The target is a bacterial acyl carrier protein: MAEVFDRVRKVICEQLSVTEGEVSEDKRFQEDLNADSLDVVELIMALEEEFGIEIPDDDVANMKTVGDVSGYVASKV

The starting binder is a nanobody of 115 residues: QLQLVESGGGLVQAGGSMRLSCAASRNVRRYLTGWHRQAPGKQRELVAKILRGAIEYADSVKGRFTISRDNTKNTVYLQMNSLKVEDTAVYYCAARKYLSEDPYWGQGTQVTVSS

Backbone model:
Amino acid sequence: MAEVFDRVRKVICEQLSVTEGEVSEDKRFQEDLNADSLDVVELIMALEEEFGIEIPDDDVANMKTVGDVSGYVASKV
Amino acid sequence: QLQLVESGGGLVQAGGSMRLSCAASRNVRRYLTGWHRQAPGKQRELVAKILRGAIEYADSVKGRFTISRDNTKNTVYLQMNSLKVEDTAVYYCAARKYLSEDPYWGQGTQVTVSS
């Protein structure tokens, strides 16, 4: 969990140009991290590359928070 | 190599409609694809882009233009309604897969809106 979260956070910081202190599981991509829907999809694709997974489009549509993403990734690795 | 071929441009009266097509040489589901335009003497600007169902439009075309994609035909469309003279430009199809890559570009198609 923590290892996965740390890796997810680093990808988020890189893709969204935010600091690690801004990224916690309760943060919402659009409201808290100023990402639009395209930014979120591009982030998801970067995570797919980082972890070697494929996230179905229906699941991508439900990912609103950092915790939604980190939890999903943890369930697949 | 990804190849992009635009079609559908031409002359149209103001208030009219036109649909542009961009045929890709391979599946582009995982590509950020879209349309840019360049009017004479202006910088190329984003018109619309689409990635896996997420869509963004330039403010100047919202409500008038619609981007869509048919993955079975590897084709991206731009439906342009309520056209204005200021929409006159060369329209370019673009696609990229990775954030760090430069986009692939088509050769462009001229859209001319007459008053």

All structures and binding effects here are predicted by computation, not measured at the bench. Residues are numbered sequentially along each chain, not by an antibody scheme.

The site combines grease with negative charge. The target's helical residues Leu38, Val41 and Met45 offer a hydrophobic surface among the acidic Asp36, Glu42, Glu48, Glu54 and Asp57. The starting binder covers that surface mainly with CDR2, through Lys49, Leu51, Arg52, Ala54 and Glu56. Its Arg52 also pairs with target acids, as do Arg29 and Arg30 of CDR1 and Arg96 of CDR3. Each round changes the incumbent, the best design so far, and is judged against it.

With R29Y, affinity for the target will probably increase. The binder's Arg29 forms salt bridges with the target's Glu54 and Asp57, whereas tyrosine lies against Asp57 and hydrogen-bonds to it. That fit may be worth more than flexible charge pairs, although contacts also shift elsewhere. The change is carried forward.

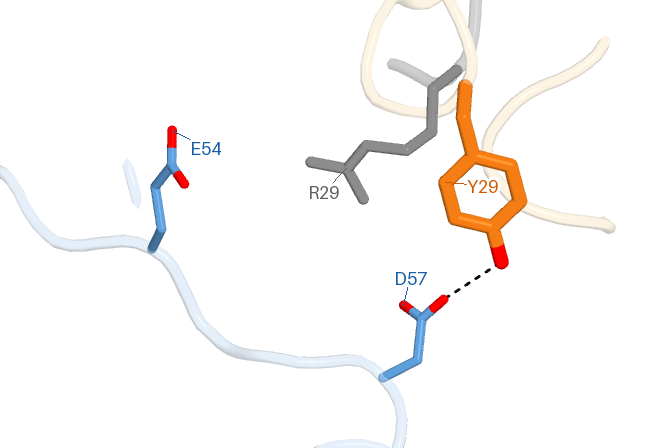
R29Y beside the target's Glu54 and Asp57, with the old side chain gray, the new one orange and target residues blue. Dashes in these pictures mark polar contacts in a single prediction; the text goes by what most predictions agree on, which may be fewer bonds.

Variant L51R shows a large predicted loss in affinity. In CDR2, Leu51 rests on the target's Val41, Glu42 and Met45; with arginine, the binder cannot be placed reliably. Despite the acids nearby, this largely hydrophobic spot seems ill suited to a charge. Leucine stays.

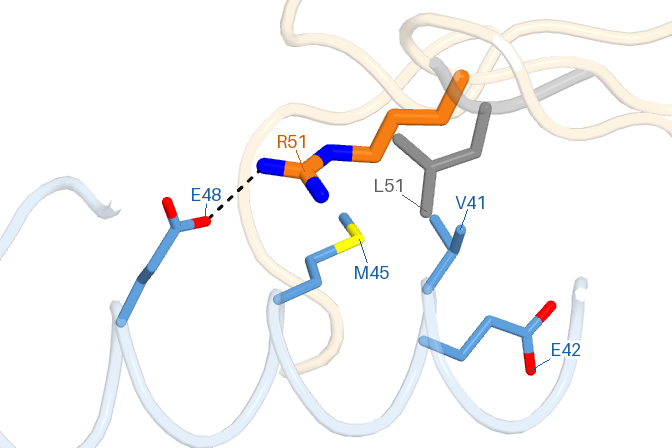
L51R with the target's Val41, Glu42, Met45 and Glu48.

Once K97I is made, the modelled interaction is about as strong as the incumbent's. Lys97 of CDR3 has a salt bridge to the target's Glu54, while isoleucine finds no lasting partner. The bridge appears dispensable, as exposed charge pairs often are. Without a gain, the change is not kept.

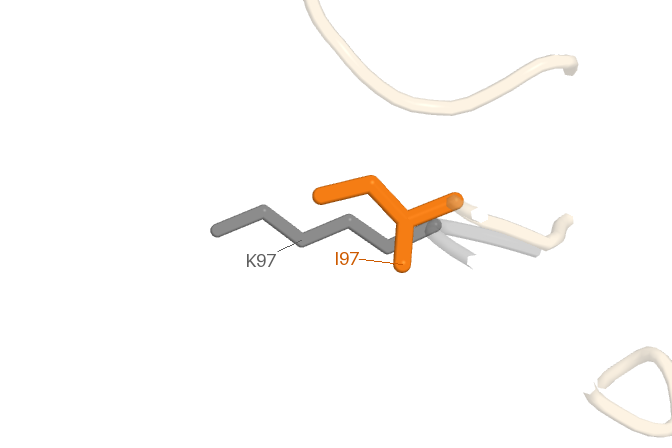
K97I, with the old binder laid onto the new pose and no target residue near enough to draw.

In the event of R30D, affinity is expected to stay put. Arg30 of CDR1 pairs with the target's Glu48 and hydrogen-bonds to its Ile55 backbone; aspartate instead leans on the target's Met45. The binder shifts and picks up hydrophobic contacts, which may offset the reversed charge. The incumbent stands.

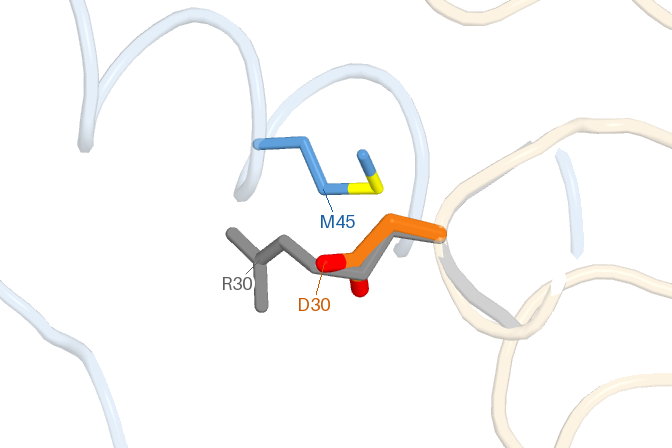
R30D near the target's Met45, with the old binder laid onto the new pose.

For variant L51F, the prediction is a loss in affinity. Phenylalanine keeps leucine's contacts with the target's Val41 and Met45 but not Glu42, and the binder's neighboring Arg52 comes away from Val41. Hydrophobicity alone seems insufficient here, with shape mattering too. Leucine is retained.

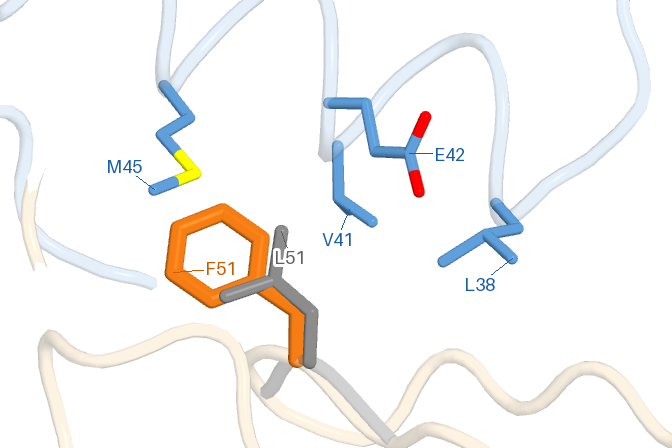
L51F among the target's Leu38, Val41, Glu42 and Met45.

After G53I, the computed binding strength is essentially preserved. Gly53 of CDR2 has no persistent contact, while isoleucine reaches the target's Asp57, Val60 and Ala61. Other contacts come and go, with the binder's Tyr29 no longer lying against Asp57, so gains and losses may cancel. Glycine remains.

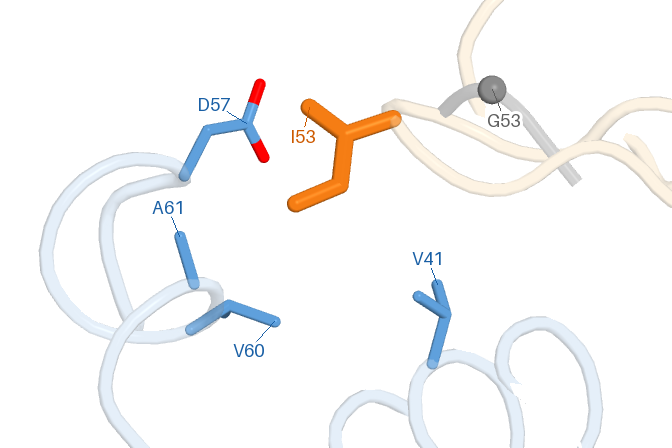
G53I with the target's Val41, Asp57, Val60 and Ala61.

With R52I, affinity is predicted to fall steeply. Arg52 of CDR2 lies on the target's Val41, forms salt bridges with Glu48 and Asp57, and hydrogen-bonds to the target's Ile55 backbone. An isoleucine side chain can supply none of those polar links, and no dependable binding arrangement emerges. The change is dropped.

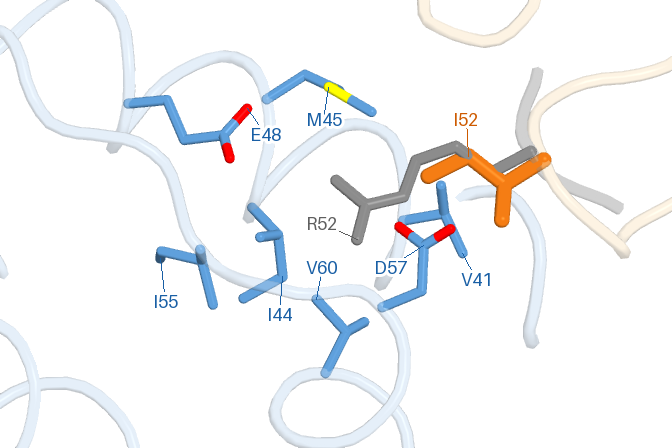
R52I amid target residues including Val41, Glu48, Ile55 and Asp57.

Variant Y29F comes out with a large loss in computed affinity. It removes only the hydroxyl from the binder's Tyr29, which hydrogen-bonds to the target's Asp57, yet the placement of the whole binder becomes uncertain. A bare ring is probably a poor partner for that carboxylate. Tyrosine stays.

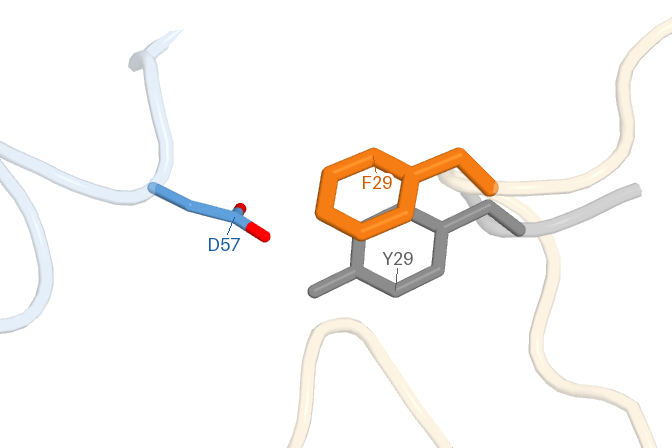
Y29F next to the target's Asp57.

Once Y98W is made, the predicted interaction holds at the incumbent's level. Tyrosine and tryptophan at this CDR3 position both sit against the target's Glu49, and other contacts are unaltered. There seems to be room for the larger ring but no reward, so it is not adopted.

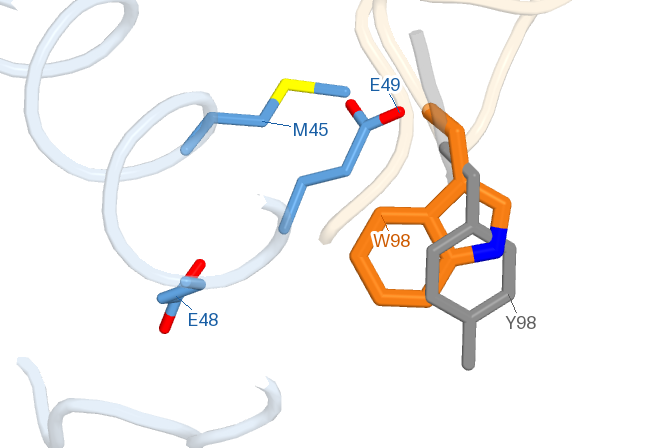
Y98W with the target's Met45, Glu48 and Glu49.

In the event of L99N, affinity is expected to increase. Leu99 of CDR3 contacts the target's Met45 and Ala46 and bonds through its backbone to Glu49; asparagine only grazes Glu49. These local losses do not explain the gain. The binder's Arg30 and Arg52 now settle against Met45, but they also do so in rounds that bring no benefit. L99N joins R29Y in the incumbent.

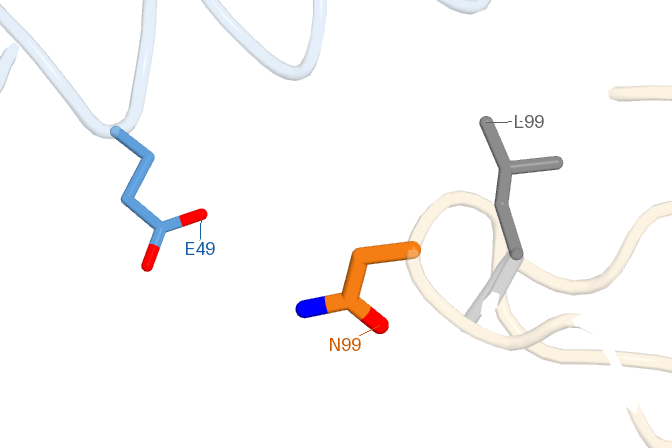
L99N near the target's Glu49, with the old binder laid onto the new pose.

Variant R52Y registers a severe loss in predicted affinity. In this incumbent, Arg52 lies along the target's Val41, Met45 and Asp57 while keeping its salt bridges and backbone bond. Tyrosine leaves the binder without a trustworthy pose, which suggests that bulk and a hydroxyl cannot replace arginine's charged tip. Arginine is kept.

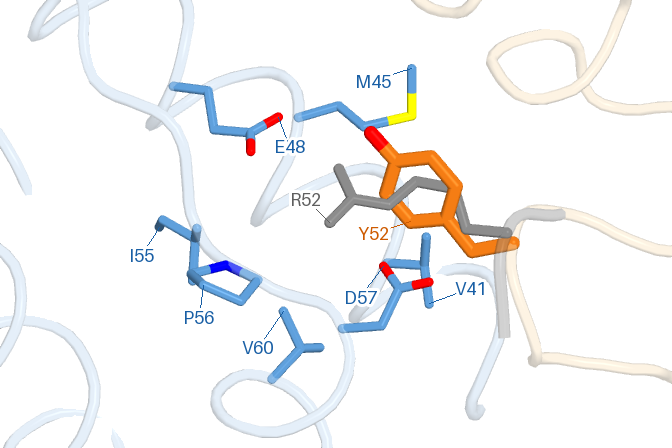
R52Y amid target residues including Val41, Met45, Glu48 and Asp57.

Once R52K is made, the modelled interaction is badly undermined. Lysine retains the contact with the target's Val41 and the bridge to Asp57, but loses Met45, Glu48 and the Ile55 backbone. Positive charge is apparently not enough: arginine's broad guanidinium group can engage partners that lysine's single amine cannot span. The incumbent stands.

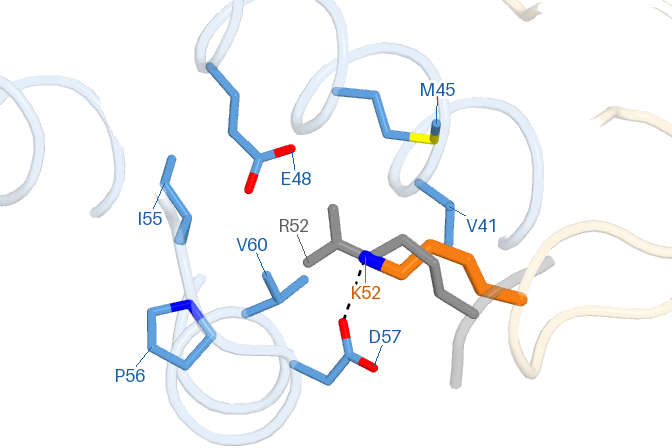
R52K with the target's Val41, Met45, Glu48, Ile55 and Asp57, among others.

With Y29S, predicted affinity decreases. Serine loses tyrosine's hydrogen bond to the target's Asp57, and the binder's Glu56 loses its hold on the target's Asp36 and Ser37. Taken with the arginine and phenylalanine results, this suggests that the position favors a hydroxyl held out at tyrosine's reach. Tyrosine remains.

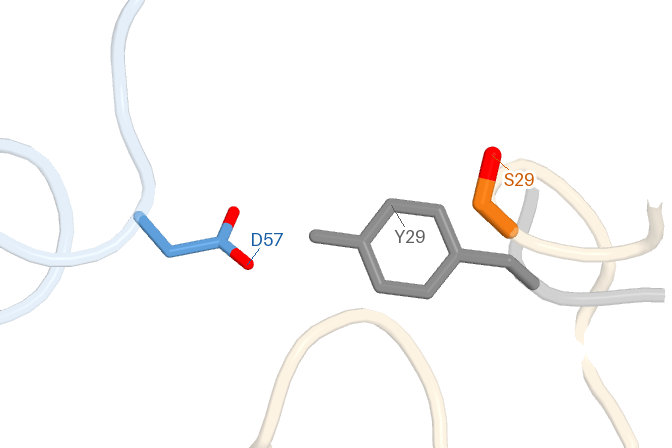
Y29S beside the target's Asp57.

For variant L32W, the computed result is a large loss in affinity. Leu32 of CDR1 only brushes the target's Leu38 and Glu42, whereas tryptophan presses on the first and hydrogen-bonds to the second. However, the binder's Lys49 loses Leu38 and its Leu51 loses Glu42, so the big ring may crowd out CDR2. The change is discarded.

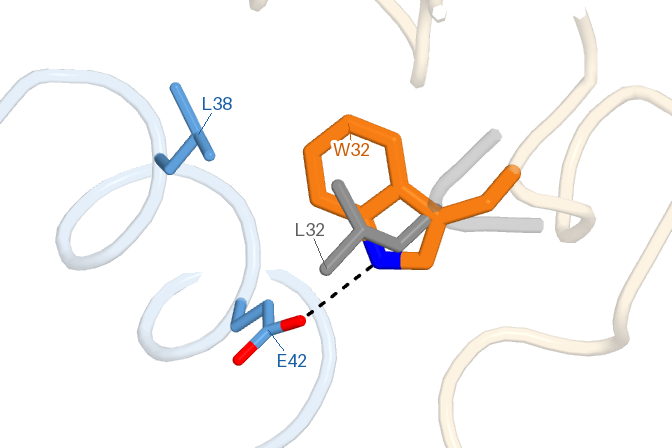
L32W with the target's Leu38 and Glu42.

After D102E, the interaction is predicted to remain much as it is. Neither aspartate nor the longer glutamate at this CDR3 position keeps in touch with the target, and the charge is the same, so little effect would be expected. Aspartate stays.

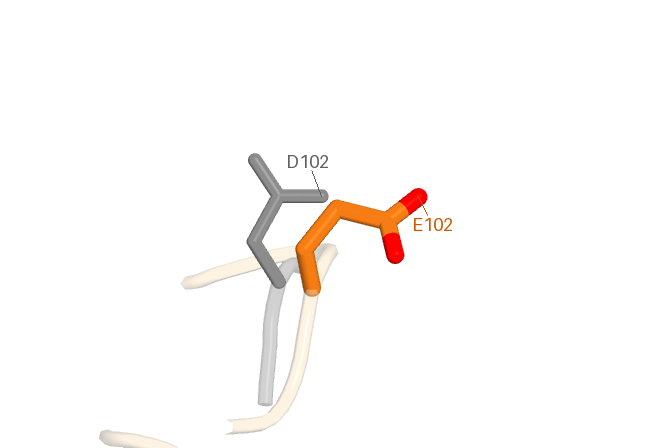
D102E, with no target residue close enough to draw.

In the event of Y98S, modelled affinity hardly moves. The binder's Tyr98 now rests on the target's Met45 and Ala46 and hydrogen-bonds to Glu49. Serine keeps Met45 and bonds to the target's Glu42 instead, perhaps an even trade. The position seems tolerant of size, and the incumbent is unchanged.

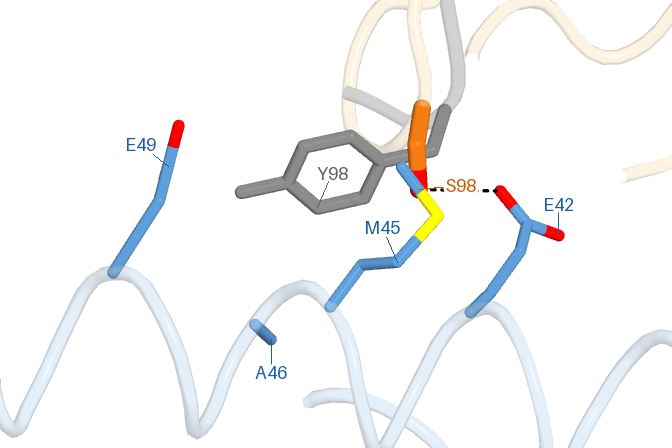
Y98S among the target's Glu42, Met45, Ala46 and Glu49.

Variant L32V shows a gain in predicted affinity. Where leucine skims the target's Leu38 and Glu42, valine sits against Glu42, and the backbone of the binder's Ile55 gains a hydrogen bond to the target's Ser37. A smaller residue may let CDR2 seat more closely, which also fits the tryptophan result. This change is carried forward.

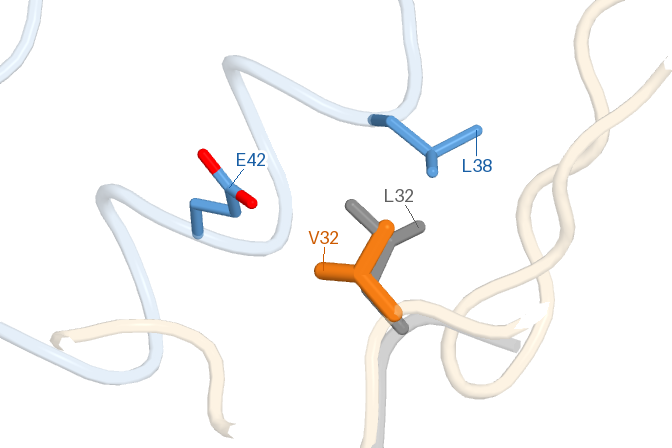
L32V with the target's Leu38 and Glu42.

Once A54M is made, the computed interaction is weakened. Ala54 of CDR2 nestles against the target's Ser37 and Leu38. Methionine trades Leu38 for Val41, and the bond from the binder's Ile55 backbone to Ser37 disappears, possibly because the longer side chain props the loop away. Alanine is retained.

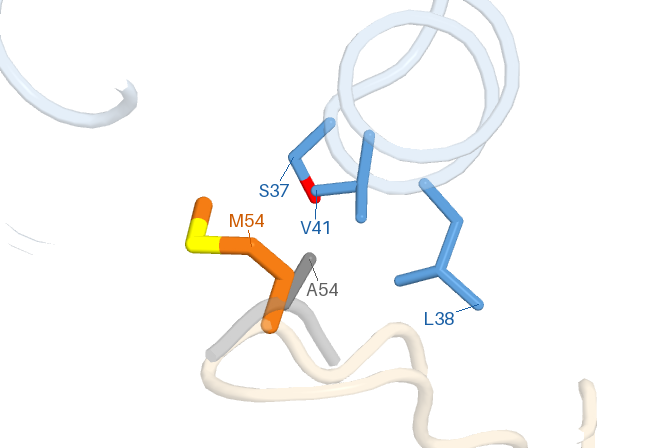
A54M beside the target's Ser37, Leu38 and Val41.

The best design overall carries R29Y, L32V and L99N. Its interface is modelled with confidence, and it is predicted to bind far better than the start.

Its sequence is: QLQLVESGGGLVQAGGSMRLSCAASRNVYRYVTGWHRQAPGKQRELVAKILRGAIEYADSVKGRFTISRDNTKNTVYLQMNSLKVEDTAVYYCAARKYNSEDPYWGQGTQVTVSS

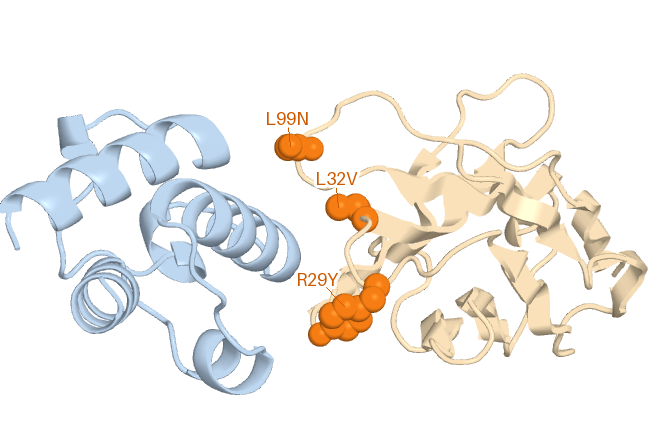
The whole final complex, with the target pale blue, the binder pale orange and the side chains that differ from the start as orange spheres.

Against this target, the predictions favor an interface centered on CDR2. Binder position 52 calls for arginine, which crosses the target's Val41 and Met45 while linking its Glu48, Asp57 and Ile55 backbone; even lysine falls far short. Position 51 does best with leucine on the hydrophobic patch, and position 29 with tyrosine reaching the target's Asp57. Compact side chains are favored near the target's stretch from Ser37 to Glu42, namely valine at binder position 32 and alanine at 54. Asparagine is preferred to leucine at 99, for reasons the contacts leave open.

Binder positions 30, 53, 97, 98 and 102 tolerate the changes tried, while Lys49, Glu56 and Arg96 touch the target but are untested. The predictions argue against replacing Arg52, putting arginine or phenylalanine at 51, losing the hydroxyl or the reach of Tyr29, and adding bulk at 32 or 54.